The target was the Fe-S cluster assembly protein HesB from Intrasporangium sp., or possibly one domain of it: MLTLTEKAQAAVQGLTKDVEQPSAGLRIASEQDQLAVSVVTQPQPSDVVVDAGDARVYIAQDTAAVLDDQILDAAQTPEGVGFTLRTTV

The starting design was an antibody Fv, numbered sequentially along each chain: VH: QVQLVQSGSELKKPGASVRISCKASGYTFTDHSMNWVRQAPGQGLEWMGWINMDILLITYAQAFTGRFVFSLDTSVNTAYLQINSLEAGDTAVYYCARGLTPRSPEIDYWGQGTLVTVSS VL: QSALTQPPSASGSPGQSVTISCTGTSSDPKAFKSFSWYQQHPGSAPKLIIYETSKRPSGVPDRFSGSKSGNTASLTVSGLQAEDEADYYCSSELNPITLVFGGGTKLTVL

Predicted structure:
């Protein structure tokens, strides 16, 4: 299961805070064998729900295994919020 | 002409840090991903990770999840690799390498490489 | 241990053909869909020879060709010339966030 640092949880909350729907979250999927990330108003029926504290993160079913051993972190950059993936230990 | 021009060779002691720059020209910087690749003396190519430019996502290969930091400065079309707490085993040539698209790591152009030597 | 396996060496005489294999070890049907090949002469950076399994970038001679069958990619160098003596690396995506290189093949032209 993908895990989020506290910084990543805060970053996801910041990206989704102006969306009024209570199920709004960040969705991670593969589109044409390439990773895509979007803000969505709700998950798809088969999405994996990630334990992200107060943040809402959804992973498309066919993408979940790719992220299973990853830690999502975030940092502020001159270009805006950037995300990183690192393997668990 | 697509060019990736890297900073010059470095001689460092164990425990120091180094930052390698990779300045891109001849294309729109954010239209292509950027990879970092290591090659230790006499060894093969080792993928360190990449930056997906479509979503600003940095991914590190498992062996590089600690002391290695990728970053960008898009105002000067430059990617950076920082290596902290250098060890003798970090002695290698480090390449930046451009992806075919902003969201795929498949490589088409390489920098000239930067030799980092870590010696007591 | 790389997830892409290449023979450590290959050889041929001038004018002959040599094929270098690259085999993926993952059983995931979404892994290794497309392969790239890189040529590296001593002291130089790698250079792209084949992308998207079989395509040649501009400036690469048509005596270099690529193909795949299942998880095995092949680079064929026909009409061998002395300058073809180099190390050759395959690469492919294991998944949408991970690229892998083969261990490399040293091609000798005898």
């Amino acid at each position: 299961m993908l895990t989020l640092t506290e910084k990543a949880q805060a970053a996801v909350q910041g990206l989704t805070k102006d969306v009024e729907q209570p199920s709004a979250g960040l969705r991670i999927a593969s589109e044409q064998d390439q990773l895509a990330v979007s803000v969505v108003t709700q998950p798809q029926p088969s999405d994996v729900v990630v334990d992200a504290g107060d943040a809402r993160v959804y992973i498309a079913q066919d993408t979940a295994a790719v992220l299973d051993d990853q830690i999502l972190d975030a940092a502020q950059t001159p270009e805006g919020v950037g995300f990183t993936l690192r393997t668990t230990v | 002409q697509v060019q990736l021009v890297q900073s010059g060779s470095e001689l460092k002691k164990p425990g120091a840090s180094v930052r390698i720059s990779c300045k891109a020209s001849g294309y729109t910087f954010t239209d292509h991903s950027m990879n970092w690749v290591r090659q230790a003396p006499g060894q093969g190519l080792e993928w360190m990770g990449w930056i997906n430019m479509d979503i600003l996502l940095i991914t590190y290969a498992q062996a590089f999840t600690g002391r290695f930091v990728f970053s960008l400065d898009t105002s000067v079309n430059t990617a950076y690799l920082q290596i902290n707490s250098l060890e003798a085993g970090d002695t290698a040539v480090y390449y930046c390498a451009r992806g075919l698209t902003p969201r795929s790591p498949e490589i088409d152009y390489w920098g000239q490489g930067t030799l980092v030597t870590v010696s007591s | 241990q790389s997830a892409l396996t290449q023979p450590p060496s290959a050889s041929g005489s001038p004018g002959q053909s040599v094929t270098i294999s690259c085999t993926g070890t993952s059983s995931d049907p979404k892994a290794f869909k497309s392969f790239s090949w890189y040529q590296q002469h001593p002291g130089s950076a790698p250079k792209l020879i084949i992308y998207e399994t079989s395509k040649r970038p501009s400036g690469v001679p048509d005596r270099f060709s690529g193909s795949k069958s299942g998880n095995t990619a092949s680079l064929t160098v026909s009409g061998l010339q002395a300058e073809d003596e180099a190390d050759y690396y395959c690469s492919s995506e294991l998944n949408p966030i991970t690229l892998v290189f083969g261990g490399g093949t040293k091609l000798t032209v005898l």

The site centred on the target's F83–T87 strand, which paired with heavy-chain CDR-H2 and the adjoining framework through backbone hydrogen bonds. CDR-H3 reached target Q34, while the light chain met D33, Q70 and the helix carrying D62 and V66. All structures and outcomes here were computed, so real binding may differ.

## Mutant 1

Light-chain I97→S was predicted to associate far less readily than the starting design. I97, in CDR-L3, had rested against target V66, Q70 and L85. Small, polar serine probably could not cover that largely hydrophobic patch, and no reliable complex emerged.

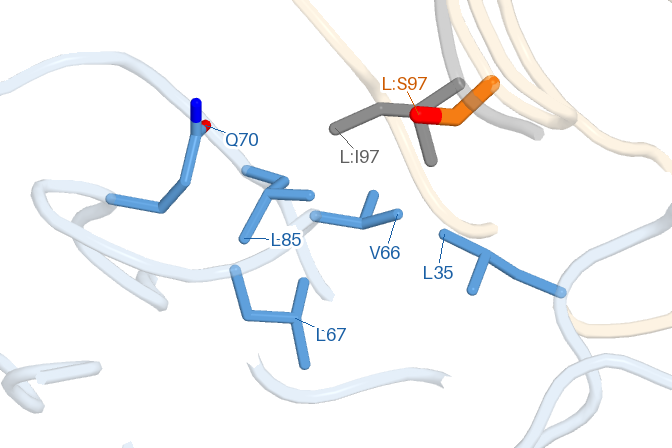
Light-chain I97→S near target V66, Q70 and L85, with the old side chain gray, the new one orange and target residues blue. In every panel, a dashed line is a polar contact in that particular model; the text counts only contacts that most of the models share.

## Mutant 2

Under light-chain N95→V, the modelled interface became much weaker. N95 had leaned on target V66, whereas the mutant's placement was uncertain. Valine would seem a natural partner for V66, so that contact does not explain the loss.

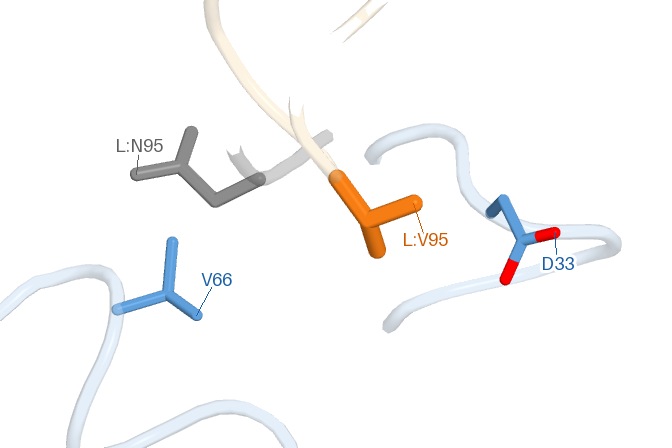
Light-chain N95→V beside target D33 and V66.

## Mutant 3

Heavy-chain R103→F brought a large decrease in predicted binding. This CDR-H3 arginine had lain against target Q34 and hydrogen-bonded to it. Phenylalanine is rigid and lacks hydrogen-bond donors, which may be why the mutant found no convincing fit.

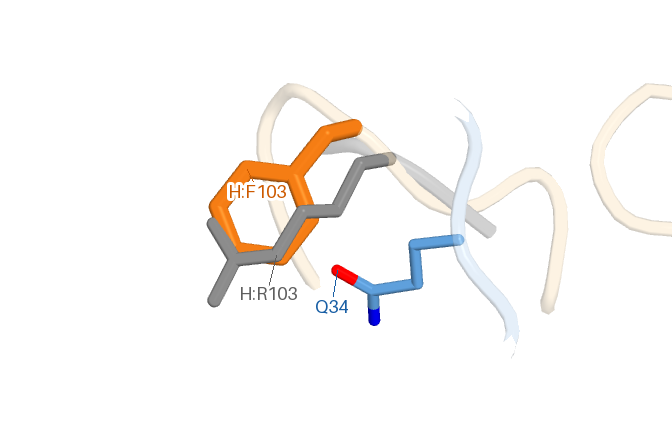
Heavy-chain R103→F beside target Q34.

## Mutant 4

When heavy-chain R103→D was introduced, predicted binding declined sharply, again without a dependable structure. Aspartate is short and brings negative charge to an acidic region. Together, the two replacements suggested that arginine's reach and positive, hydrogen-bonding tip suited the area around target Q34.

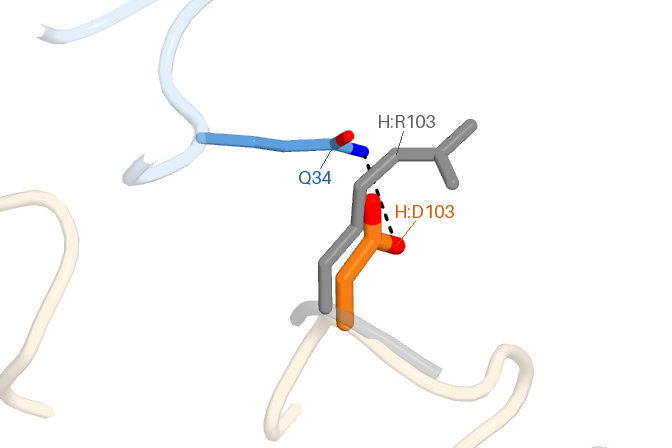
Heavy-chain R103→D with target Q34.

## Mutant 5

The heavy-chain L56→D mutant was expected to associate much less readily, and could not be placed reliably. L56 had shared a backbone hydrogen bond with target F83. Aspartate keeps those backbone atoms, so repulsion from nearby target E79 was a plausible cause.

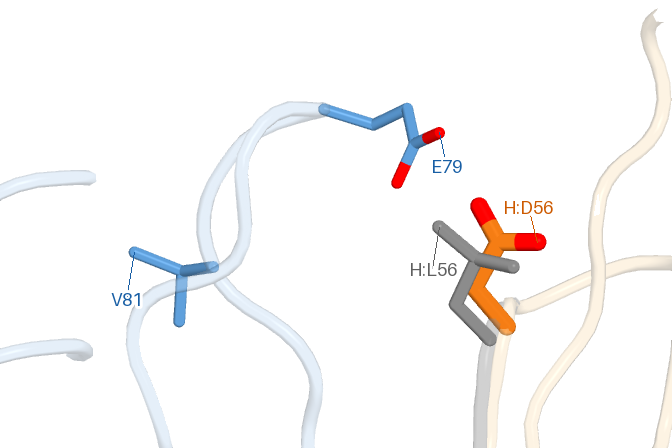
Heavy-chain L56→D near target E79 and V81.

## Mutant 6

Under heavy-chain L57→Y with light-chain N95→S/P96→A, the computed interface was far weaker. L57 had nestled against target F83, T84 and L85, N95 against V66, and P96 against D33, Q34 and V66. Tyrosine might have crowded the strand while the smaller residues left gaps, but no trustworthy arrangement emerged to show this.

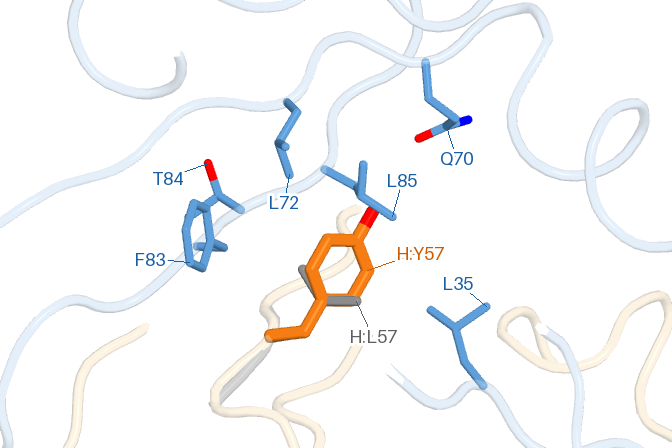
Heavy-chain L57→Y, laid onto the earlier design's pose, near target F83, T84 and L85.

## Mutant 7

Heavy-chain I55→L/R103→K with light-chain P96→K caused a steep drop in predicted binding and left the complex ill-defined. I55 had touched target V37, while R103 and P96 both met Q34. Even the conservative changes altered branching or reach, and K96 put a charge near hydrophobic target V66. Their effects could not be separated.

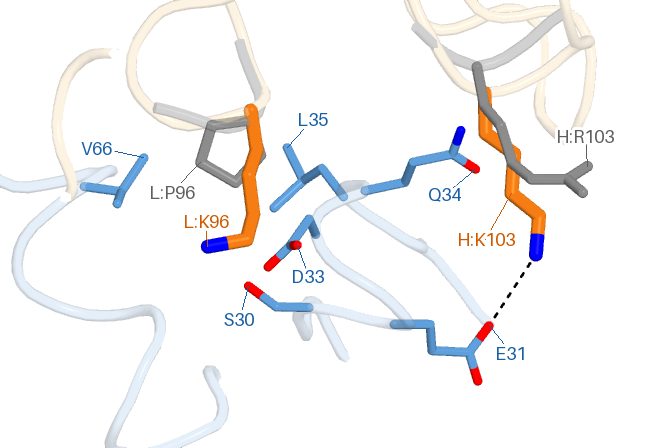
Light-chain P96→K and heavy-chain R103→K near target D33, Q34 and V66.

## Mutant 8

With heavy-chain L56→F/I58→V introduced, predicted binding declined. V58 retained I58's backbone bonds to target F83 and L85 and its contact with T84. F56, however, lost its bond to F83 and only grazed G82 and F83. Heavy-chain Y60 and T65 also lost contacts with target R86 and T87, suggesting a loosened strand pairing.

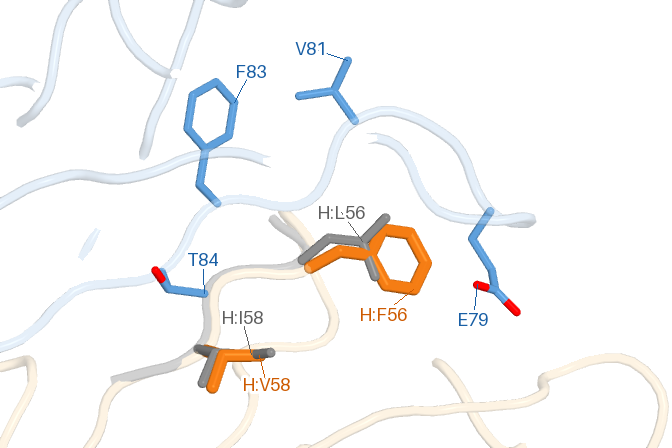
Heavy-chain L56→F/I58→V along target E79, V81, F83 and T84.

## Mutant 9

The heavy-chain T59→L/T101→I mutant was predicted to associate far less readily, with no clear binding arrangement. T59 in CDR-H2 had only brushed target L85, and T101 in CDR-H3 likewise Q34. Such faint contacts did not explain the result.

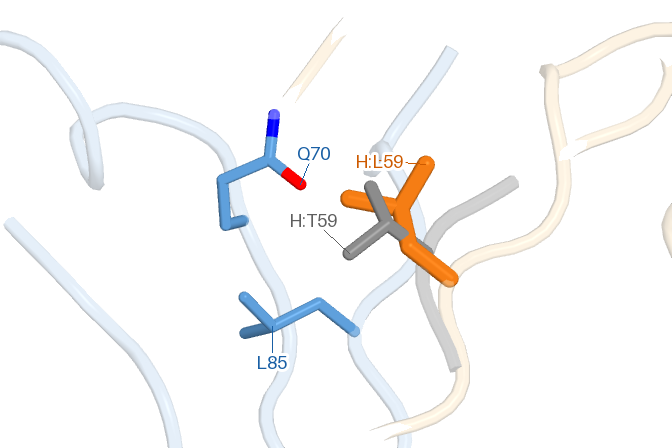
Heavy-chain T59→L near target Q70 and L85.

## Mutant 10

Under heavy-chain I58→L/R103→L/S104→E, the modelled interface weakened greatly and its geometry became uncertain. I58 had paired with the target strand, while R103 had bonded to Q34 and S104 had skimmed it. Exchanging a positive charge for a negative one in CDR-H3 plausibly hurt, as might losing strand-favoring isoleucine.

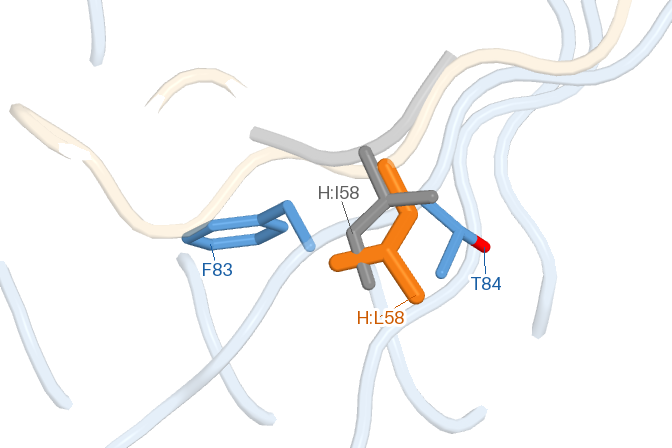
Heavy-chain I58→L beside target F83 and T84.

## Mutant 11

Light-chain E93→P gave an increase in predicted binding and became the best design so far. E93 had been in marginal contact with target D33. P93 made no lasting contact, but light-chain P96 now reached target L35. Removing a like charge, stiffening CDR-L3, or both may have helped the loop settle.

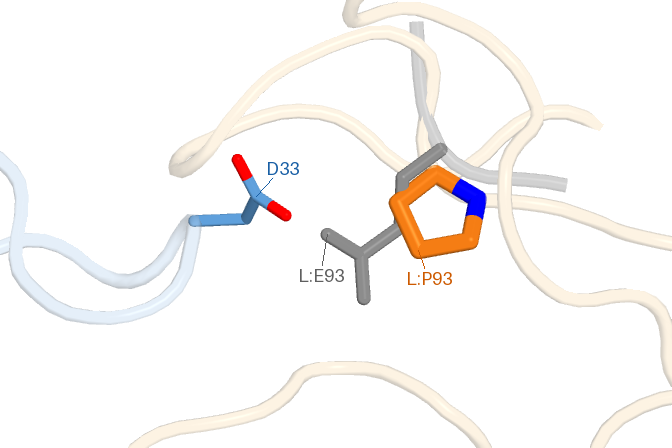
Light-chain E93→P near target D33.

## Mutant 12

When heavy-chain S104→I was introduced into the best design so far, predicted binding declined, and the change was set aside. Isoleucine sat against target Q34, which serine had scarcely reached. The added contact did not account for the decline.

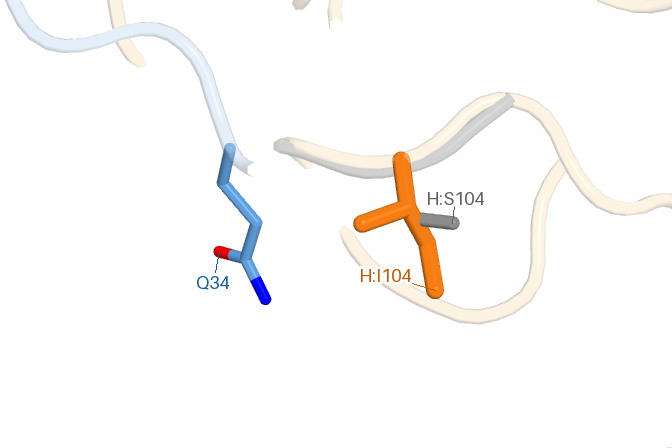
Heavy-chain S104→I beside target Q34.

## Mutant 13

Heavy-chain D54→A/S104→I with light-chain P96→V was expected to associate more readily than the best design so far, and replaced it. I104 again met target Q34. V96 kept proline's contacts with D33, Q34 and L35 but not V66. Heavy-chain I55 gained L35, while R103 lost a salt bridge to target E31.

Position 54 made no persistent contact either way, though alanine removed another negative charge. Since S104→I alone had been unfavorable, the gain presumably depended on one or both companions.

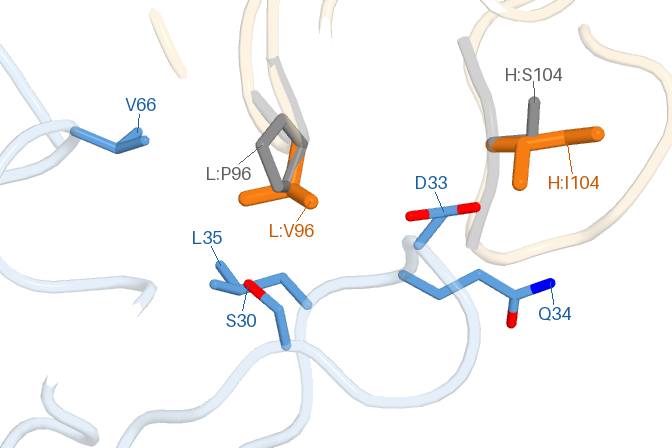
Light-chain P96→V and heavy-chain S104→I near target D33, Q34, L35 and V66.

## Mutant 14

Under heavy-chain E106→N with light-chain K30→R, the computed interface became stronger, making this the best design so far. In CDR-L1, lysine's salt bridge with target D62 gave way to a hydrogen bond from arginine to that residue's backbone. Neither residue at 106 consistently touched the target, but losing the charge may have eased longer-range repulsion. Either change could have been responsible.

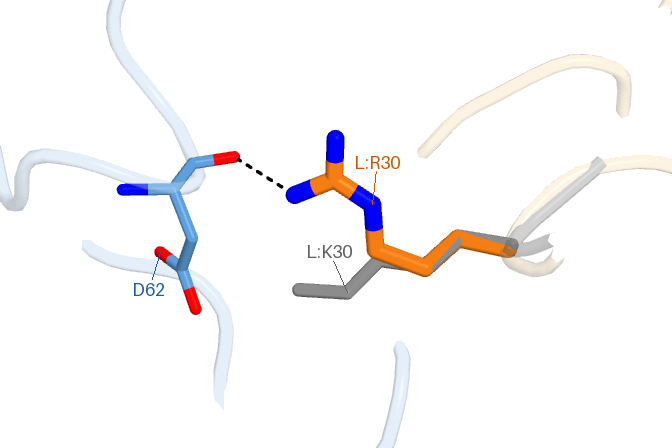
Light-chain K30→R beside target D62.

## Mutant 15

Heavy-chain I55→L with light-chain N95→W produced a large decrease in predicted binding relative to the best design so far, and no credible pose. I55 had covered target L35 and V37, and N95 had met V66. Leucine's different branching or tryptophan's bulk may have spoiled the fit.

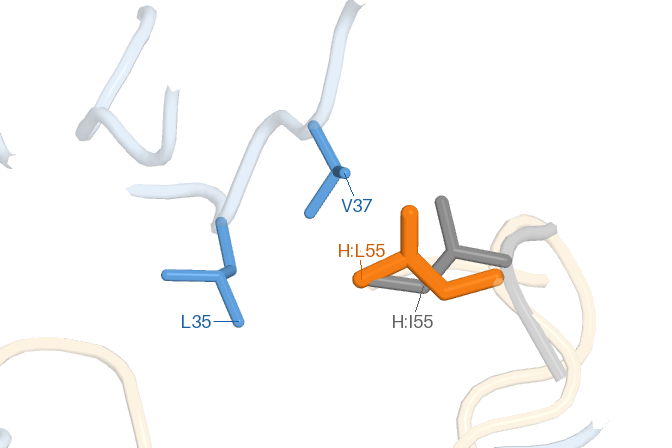
Heavy-chain I55→L, laid onto the earlier design's pose, near target L35 and V37.

## Mutant 16

When heavy-chain N52→F/L56→M/I58→Q entered the best design so far, predicted binding fell sharply. F52 pressed on target L35 and V37, where asparagine had only brushed L35, and M56 kept leucine's contacts with E79 and F83. Q58 preserved the backbone bonds but lost T84.

Heavy-chain W50 gained target L35 and R103 regained its E31 salt bridge, but D73 came close to the like-charged E79. That repulsion and the lost packing may have outweighed the gains.

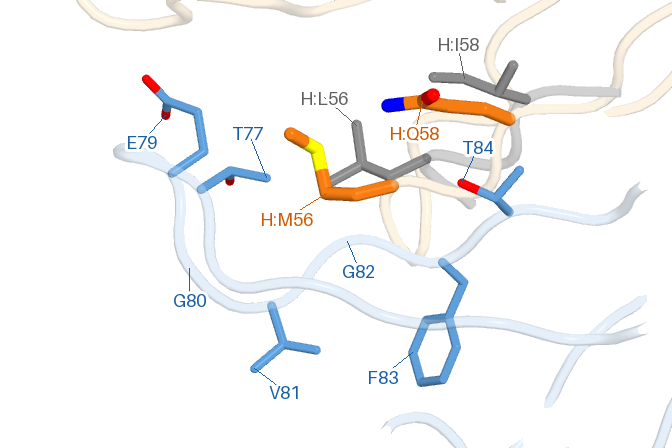
Heavy-chain L56→M/I58→Q along target E79, F83 and T84.

## The final design

Mutant 14 was the best overall, predicted to bind far better than the start, with a confidently modelled interface. It carried heavy-chain D54→A/S104→I/E106→N and light-chain K30→R/E93→P/P96→V.

Its sequence was: VH: QVQLVQSGSELKKPGASVRISCKASGYTFTDHSMNWVRQAPGQGLEWMGWINMAILLITYAQAFTGRFVFSLDTSVNTAYLQINSLEAGDTAVYYCARGLTPRIPNIDYWGQGTLVTVSS VL: QSALTQPPSASGSPGQSVTISCTGTSSDPRAFKSFSWYQQHPGSAPKLIIYETSKRPSGVPDRFSGSKSGNTASLTVSGLQAEDEADYYCSSPLNVITLVFGGGTKLTVL

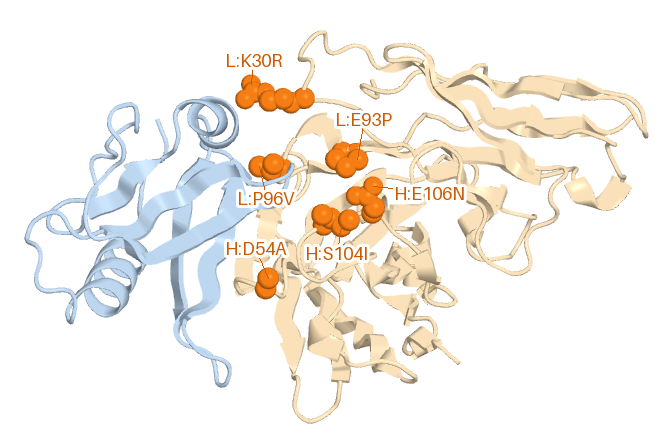
The final complex, with the target pale blue, the binder pale orange and side chains that differ from the start as orange spheres.

## What the target wanted

The predictions favored keeping heavy-chain I55, L56, L57 and I58, an aliphatic stretch that covered target L35 and V37 and paired with F83–L85. Heavy-chain Y60, Q62 and T65 extended the contact to target T87, and T74 hydrogen-bonded to E79.

On the light chain, they favored hydrophobic I97 against target V66, Q70 and L85, asparagine at 95, and compact, nonpolar valine or proline at 96. Positive side chains suited the polar rim: heavy-chain R103 by target Q34, light-chain K33 by D33 and light-chain R30 by D62.

The main thing to avoid appeared to be negative charge facing this acidic surface. Every improvement removed an acidic residue, although only light-chain E93→P did so alone. The predictions also gave no support to adding hydrophobic bulk merely to make more contacts.